# Tuning a minibinder against a folate pathway enzyme

The target was 2-amino-4-hydroxy-6-hydroxymethyldihydropteridine diphosphokinase from Ferrimicrobium: MKVYLGLGANLVEPQRQMEGALELLGGEQLVSSLYRTVPVGGPPNQPDYLNAVMAFQWHRSPFALLALIHRIEAAYGRERQVRFGPRTLDIDILAISGLSIKSTELTLPHPRVAERAFVLVPLAEVDVDLAMKFGYVGGYPDEVVKVADFDTVGSRWV

The starting design was a 65-residue minibinder: MSPVEELRRRLGARPFDELLEEFHALFPEDPSKPLYLGGELSPDEDREFAADLELFANAEVTPIN

The two are predicted to dock like this:
Amino acid sequence: MKVYLGLGANLVEPQRQMEGALELLGGEQLVSSLYRTVPVGGPPNQPDYLNAVMAFQWHRSPFALLALIHRIEAAYGRERQVRFGPRTLDIDILAISGLSIKSTELTLPHPRVAERAFVLVPLAEVDVDLAMKFGYVGGYPDEVVKVADFDTVGSRWV
Amino acid sequence: MSPVEELRRRLGARPFDELLEEFHALFPEDPSKPLYLGGELSPDEDREFAADLELFANAEVTPIN
């Protein structure tokens, strides 16, 4: 199954955490550029939030993928966060080609992707047709800024 | 009792077999590793598979074109 994931991080070395997550996910990957979301109207002194999208082939159930994602998030900050502290690495399943899922644990296609330019912009690099189905209309909104390209040879953003 | 066997006991044999058939049709196993039809699961694999099946049982999974 072709799976689309959104990755985001905003605390200690967010790019390195996202690169570590790609390594743990493994397999042959198609990875977007790295984007920074510029806060608009929010509190001052917010940390940088980085976003990217990736696609890869997954050969087990979506629920097995969700379990792997939770383990990756735990490795990179969930266990190290203070109670009620900010999250450091988030990974979302955006869509699985050919599947619709409705459940308490997982809803696919993801119900909020159409509201998130920081997802739609990188998603369009990976699969423009899917991004358009979510409502992507081209271009970048001002709050979403490309900051690095993905180097497939080194498997990192440069 | 293994978590997969407990799930089968709780659901009943026929509902469990139907669930497993649906799961298999949507998420075909690697043909080189048919886990639950012809192999033994480690305790960790059994636990993970039982959790996976239970989540699937409580979900609406629909193929789309």

The site had two parts. On one side, the target's His59 to Ser61 loop led into a helix carrying Pro62, Phe63, Ala64 and Arg71, with Met1 nearby. On the other, its Gly98 to Lys102 stretch offered backbone hydrogen bonds to a short binder strand, with the target's Glu105 just beyond.

Every structure and effect here came from a computer model's assessment of the interface, not from measurement. Each candidate added mutations to the incumbent, the best design so far, and was compared with it. Mutations always refer to the binder.

## Candidate 1

The first set was Phe27Asn, Asp52Glu, Leu55Ala and Thr62Ile. Phe27 lay against the target's Met1, Ser61 and Pro62, Asp52 hydrogen-bonded to Ser61, Leu55 touched Phe63 and Glu105, and Thr62 paired with Ser100 through its backbone.

The candidate scored far below the starting design, with no reliable placement on the target. Shrinking two hydrophobic contact residues at once may have removed too much packing.

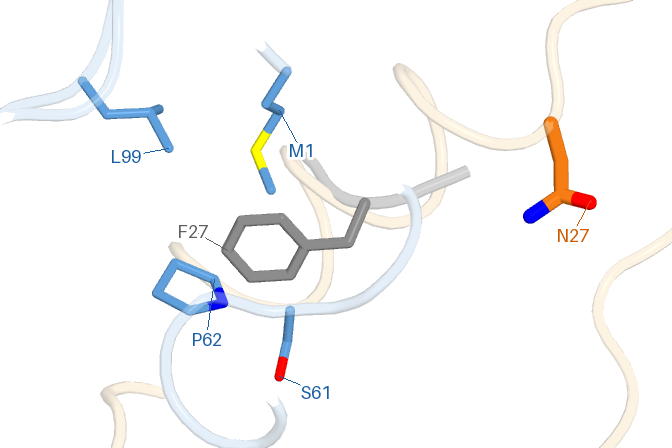
Phe27Asn overlaid on the earlier pose near Met1, Ser61 and Pro62, with the old side chain gray, the new one orange and target residues blue. Throughout, dashed lines are the polar contacts of just the one model drawn; the text goes by what most predictions agree on, which may be fewer bonds.

## Candidate 2

Glu40Arg changed a loop residue with no lasting target contact, Asp52Glu lengthened the helix residue bonded to Ser61, and Ile64Thr altered a loop residue resting on Gly98 and Leu99.

This design was predicted to bind more tightly and became the incumbent. Glu52 kept the Ser61 bond, formed a salt bridge with the target's Arg60 and lay against Phe63 and Ala64, probably thanks to its extra methylene. Thr64 stayed on Gly98 and hydrogen-bonded to Leu99's backbone, while Arg40 made no steady contact. The binder's Glu48 also gained a salt bridge with Arg71. No single mutation could be credited.

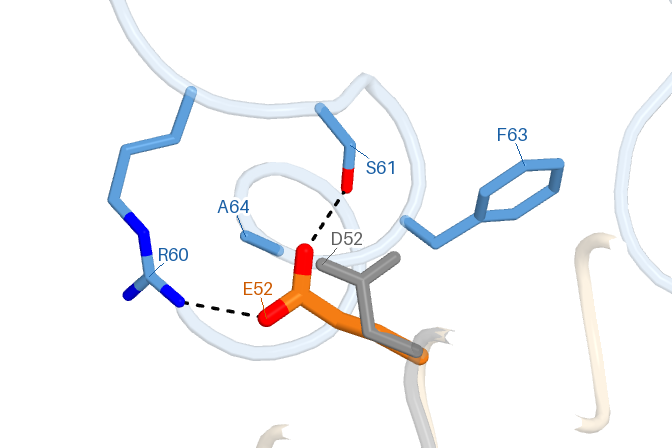
Asp52Glu beside the target's Arg60, Ser61, Phe63 and Ala64.

## Candidate 3

Next came Glu48Arg, Phe56Ala, Ala59Tyr and Glu60Arg. Glu48 paired with the target's Arg71, Phe56 and Ala59 touched Phe63, and Glu60 shared a backbone bond with Lys102.

Predicted binding was much weaker, and the complex could not be modelled with confidence. Plausibly, the new arginines were repelled by Arg71 and Lys102, while losing the Phe56 ring uncovered part of Phe63.

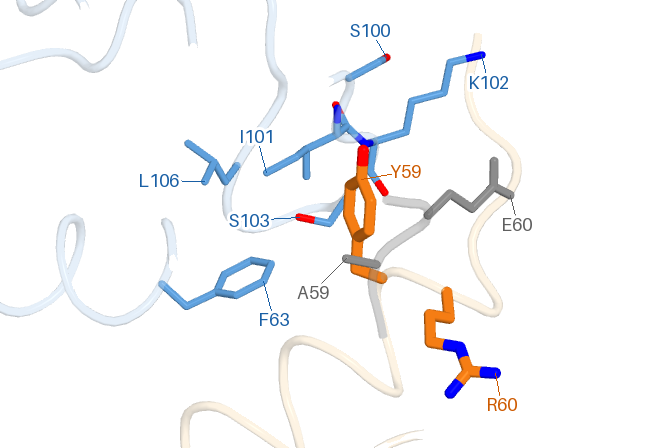
Ala59Tyr and Glu60Arg overlaid on the earlier pose near the target's Phe63 and Lys102.

## Candidate 4

Leu55Asn changed the residue touching Phe63 and Glu105. On the binder strand, Glu60Gln changed Lys102's partner, and Val61Ile enlarged a side chain nestled among Phe63, Leu99 and Ile101.

The result scored below the incumbent. Gln60 kept the backbone bond, but Asn55 touched only Phe63 and Ile61 only Ile101. Thr64 also lost its Gly98 packing and Leu99 bond, suggesting that the strand sat less snugly.

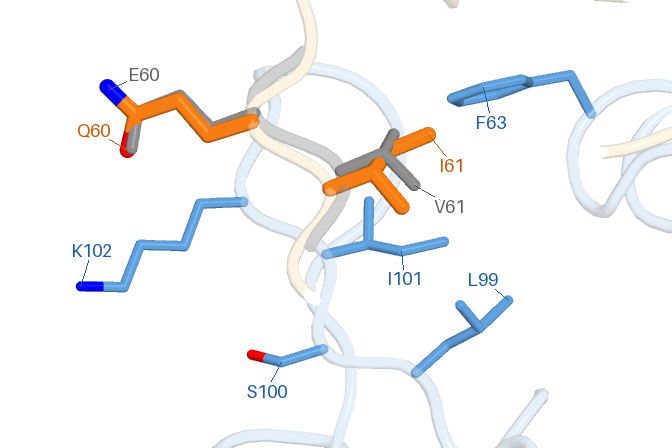
Val61Ile and Glu60Gln near the target's Phe63, Leu99, Ile101 and Lys102.

## Candidate 5

This candidate combined Phe27Leu, Glu52Arg, Glu60Lys and Thr64Met. Phe27 covered the target's Met1, Ser61, Pro62 and Leu99, Glu52 engaged Arg60 and its neighbours, Glu60 paired with Lys102, and Thr64 bonded to Gly98 and Leu99.

It fell far below the incumbent and had no dependable pose. Two charge reversals facing the target's Arg60 and Lys102 were likely liabilities, although the other changes may have contributed.

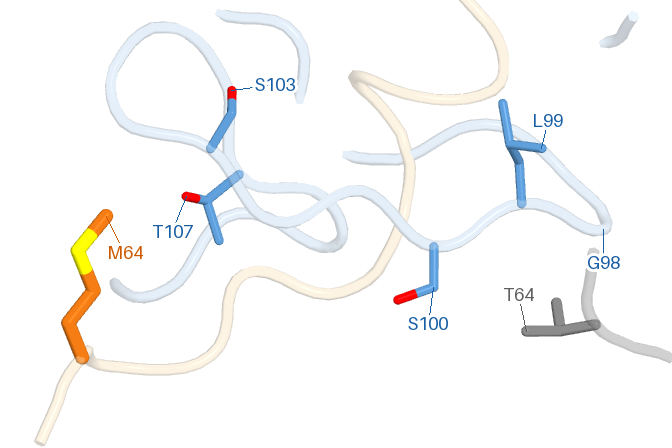
Thr64Met overlaid on the earlier pose beside the target's Gly98, Leu99 and Ser100.

## Candidate 6

Glu52Lys, Leu55Lys and Val61Phe changed three residues that all touched the target's Phe63. Glu52 also supplied the salt bridge to Arg60.

The model predicted far weaker binding and settled on no convincing arrangement. Lysines would bring charge to a hydrophobic patch near Arg60, and phenylalanine may have been too bulky for valine's niche.

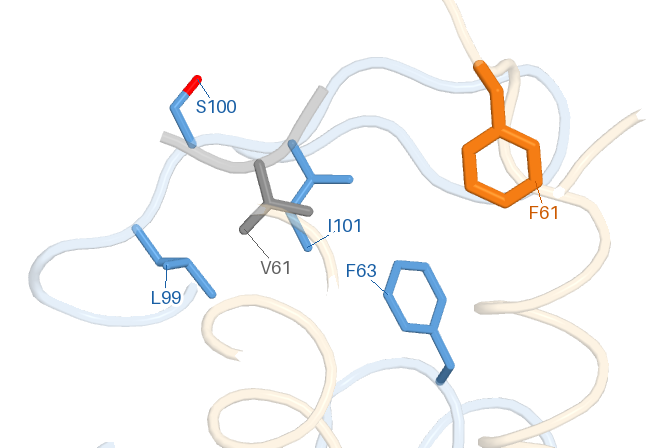
Val61Phe overlaid on the earlier pose among the target's Phe63, Leu99 and Ile101.

## Candidate 7

Phe23Met replaced a helix ring resting on the target's Ser61, Glu52Arg replaced Arg60's partner, and Phe56Tyr added a hydroxyl to a ring against Phe63.

The score dropped far below the incumbent's, leaving the binder's position uncertain. A positive residue at 52 again accompanied a large loss, consistent with repulsion from Arg60, though it was never tested alone.

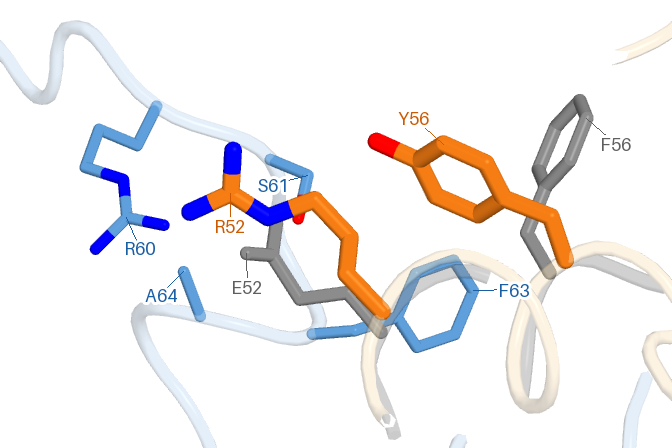
Glu52Arg and Phe56Tyr overlaid on the earlier pose near the target's Arg60, Ser61 and Phe63.

## Candidate 8

Phe23Arg, Phe56Tyr and Val61Lys altered the contacts with Ser61, with Phe63, and with the Phe63, Leu99 and Ile101 cluster, respectively.

This trio was predicted to bind much more weakly, without a trustworthy pose. Burying lysine among hydrophobic side chains is usually costly, and Arg23 may have approached the target's Arg60.

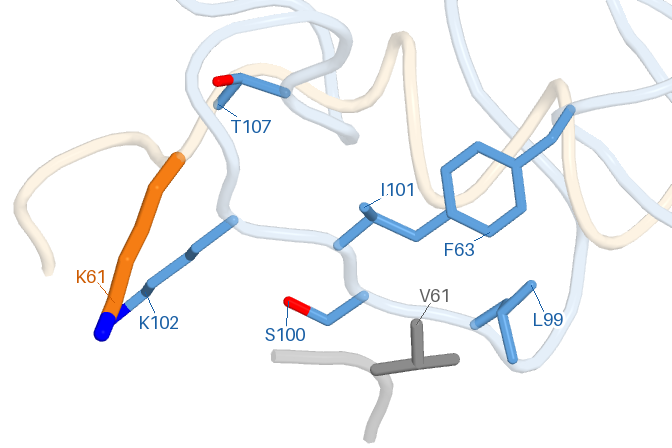
Val61Lys overlaid on the earlier pose among the target's Phe63, Leu99 and Ile101.

## Candidate 9

Arg9His, Pro31Val and Asp44Glu changed helix residues without steady target contacts. Pro63Arg changed a strand residue that only grazed Gly98 and Leu99.

The candidate scored above the incumbent and replaced it. The new residues were no more engaged than the old, and Thr64 lost its packing against Gly98, so the contacts did not explain the gain. Replacing prolines may have altered the binder's own backbone preferences.

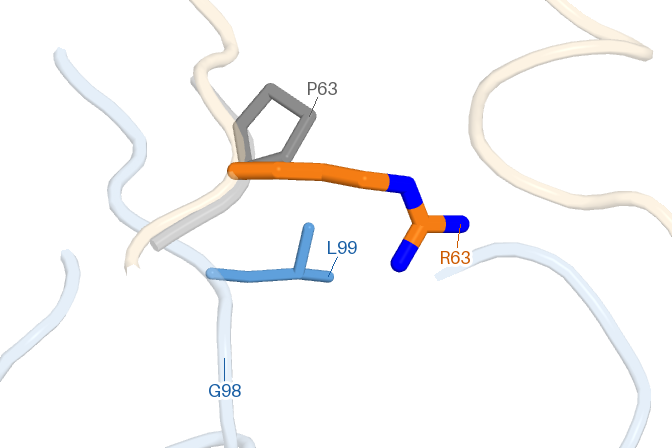
Pro63Arg near the target's Gly98 and Leu99.

## Candidate 10

Leu7Val changed a helix residue with no stable target contact. Glu52Gln neutralized the partner of Arg60, and Leu55Ile reshaped the side chain against Phe63 and Glu105.

Predicted binding tightened, making this the new incumbent. Gln52 gave up the salt bridge but still bonded to Ser61 and touched Phe63 and Ala64. Ile55 kept both neighbours, and Val7 remained uninvolved. Around the target's Phe63, the binder's Phe27 gained contact while Ala59 lost it. Length and hydrogen bonding at 52 therefore seemed to matter more than negative charge.

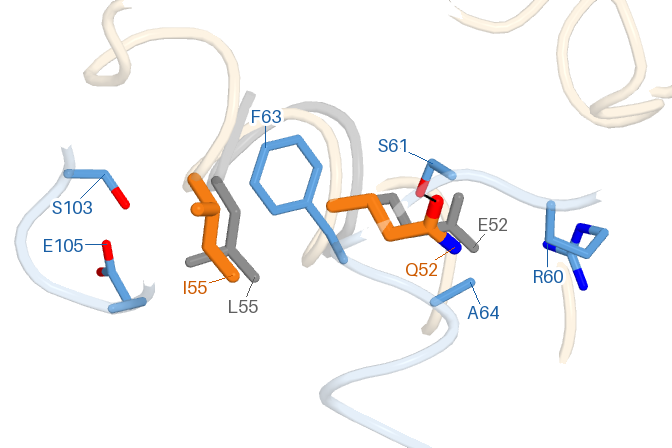
Glu52Gln and Leu55Ile near the target's Arg60, Ser61, Phe63 and Glu105.

## Candidate 11

The mutations were Phe27Tyr, Glu29Arg and Phe56His. Both phenylalanines touched the target's Phe63, with Phe27 also covering Met1, Ser61 and Pro62. Glu29, in a loop, lay against His59 and hydrogen-bonded to it.

They scored far below the incumbent. Arg29 and His56 retained their partners, but Tyr27 lost Phe63, and the binder's Ser32 lost a hydrogen bond to Arg60. More polar rings may have suited this patch poorly.

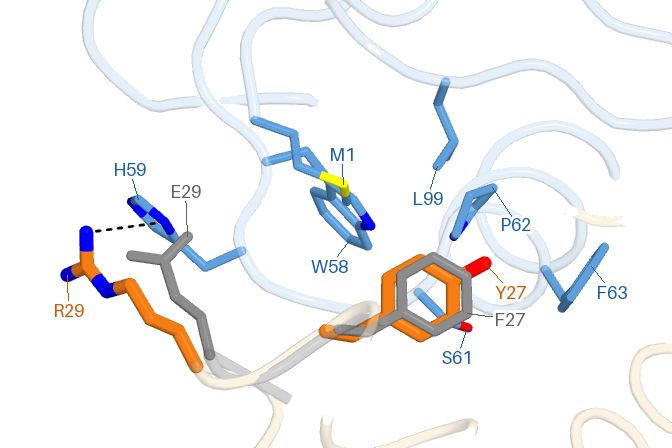
Phe27Tyr and Glu29Arg near the target's Met1, His59, Pro62 and Phe63.

## Candidate 12

Glu48Asn changed the partner of the target's Arg71, Ile55Val shortened the contact with Phe63 and Glu105, and Glu60Phe changed the residue paired with Lys102.

Much weaker binding was predicted. Val55 and Phe60 kept their contacts, but Asn48 no longer held on to the target. The missing salt bridge was the clearest suspect, though removing an acid near Lys102 may also have mattered.

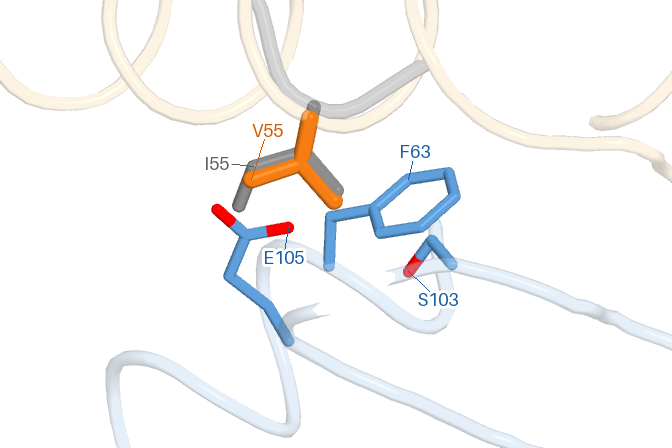
Ile55Val beside the target's Phe63, Ser103 and Glu105.

## Candidate 13

Gln52Val, Ile55Ala and Ala59Gln all bordered the target's Phe63. Gln52 also bonded to Ser61, Ile55 reached Glu105, and Ala59 only brushed the surface.

The design landed far below the incumbent, with no credible docked structure. Valine's side chain cannot hydrogen-bond and alanine covers little, so two useful contacts were probably weakened together.

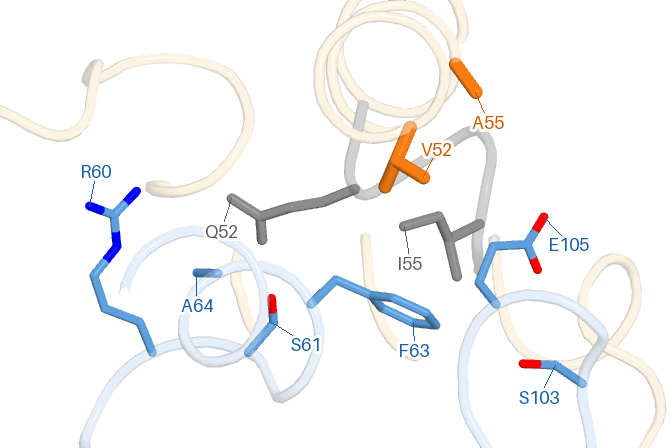
Gln52Val and Ile55Ala near the target's Ser61, Phe63, Ala64 and Glu105.

## Candidate 14

Phe23Tyr and Phe27Trp enlarged the rings over the target's Ser61. Ser32Arg replaced a residue hydrogen-bonded to Arg60, and Val61Met lengthened one touching Leu99 and Ile101.

The combination was predicted to bind far more weakly. Tyr23 gained a bond to Ser61, Trp27 reached Arg60 and Met61 reached Phe63. However, Arg32 sat close to the like-charged Arg60, and the binder lost hydrogen bonds from Glu29 and Asp30 to His59 and from Gln52 to Ser61. Repulsion and crowding probably outweighed the additions.

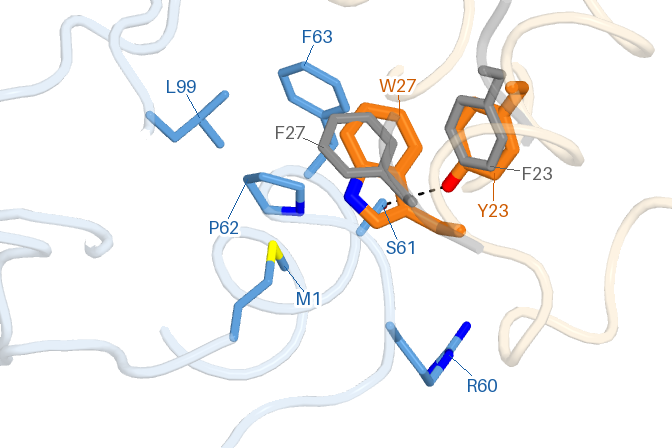
Phe27Trp and Phe23Tyr near the target's Met1, Arg60, Ser61 and Phe63.

## Candidate 15

Here the changes were Phe23Met, Ile55His, Ala59Asn and Thr64Tyr. Phe23 touched the target's Ser61, Ile55 touched Phe63 and Glu105, Ala59 skimmed Phe63, and Thr64 bonded to Gly98's backbone.

Its score was far below the incumbent's, and its pose was unresolved. Polar side chains beside Phe63 offered one possible explanation.

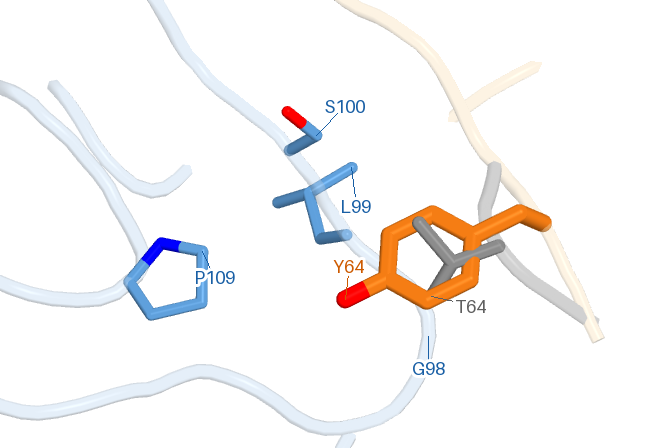
Thr64Tyr beside the target's Gly98, Leu99 and Ser100.

## Candidate 16

This set comprised Phe23His, Asp30Thr, Glu60Ala and Arg63His. Asp30 formed a salt bridge with the target's Arg60 and hydrogen-bonded to the backbones of His59 and Ser61. Phe23 rested on Ser61, Glu60 paired with Lys102, and Arg63 grazed Gly98 and Leu99.

Predicted binding weakened greatly, and no reliable complex emerged. Threonine could not replace Asp30's carboxylate, a plausible cause among several.

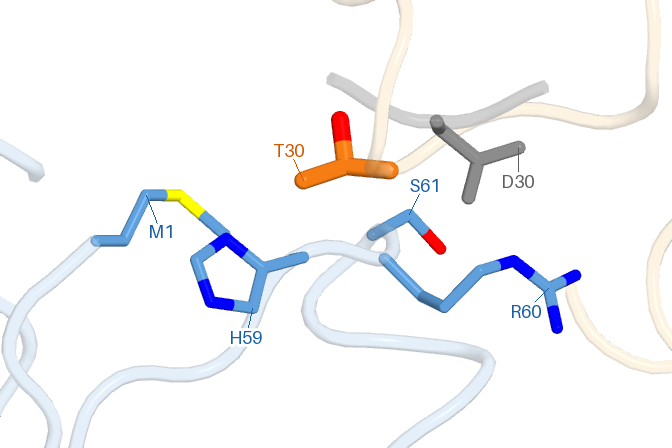
Asp30Thr overlaid on the earlier pose near the target's His59, Arg60 and Ser61.

## What the predictions favored

Candidate 10 was the best design, scoring far above the start with a confidently modelled interface. It carried Leu7Val, Arg9His, Pro31Val, Glu40Arg, Asp44Glu, Asp52Gln, Leu55Ile, Pro63Arg and Ile64Thr.

Its sequence was: MSPVEEVRHRLGARPFDELLEEFHALFPEDVSKPLYLGGRLSPEEDREFAAQLEIFANAEVTRTN

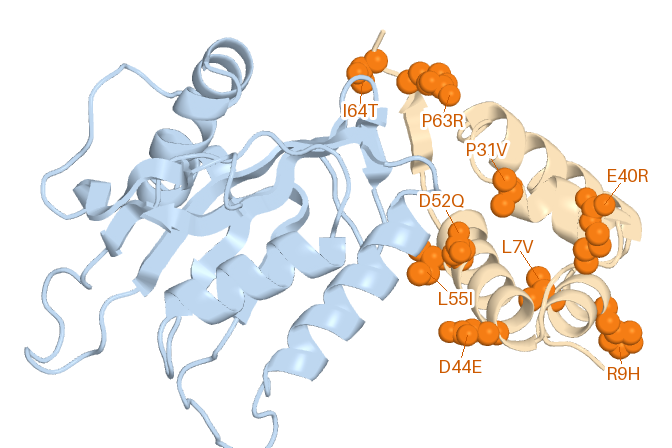
The final complex, with the target pale blue, the binder pale orange and side chains that differ from the start as orange spheres.

Because mutations always came in groups, preferences at single positions remained inferences. The predictions favored hydrophobic cover for the target's Ser61 to Phe63 patch: phenylalanines at binder positions 23, 27 and 56, and isoleucine or leucine at 55. Position 52 suited glutamine or glutamate, long enough to touch Phe63 while bonding to Ser61.

Around that core, they favored acidic and polar partners: Glu29 for the target's His59, Asp30 and Ser32 for Arg60, and Glu48 for Arg71. The binder's Glu60, Thr62 and Thr64 made backbone bonds to Lys102, Ser100 and Gly98, with compact Val61 against Leu99 and Ile101.

The changes to avoid, by these predictions, were positive charges facing the target's Arg60, Arg71 or Lys102, smaller or more polar side chains over Phe63, and extra bulk or charge at binder position 61.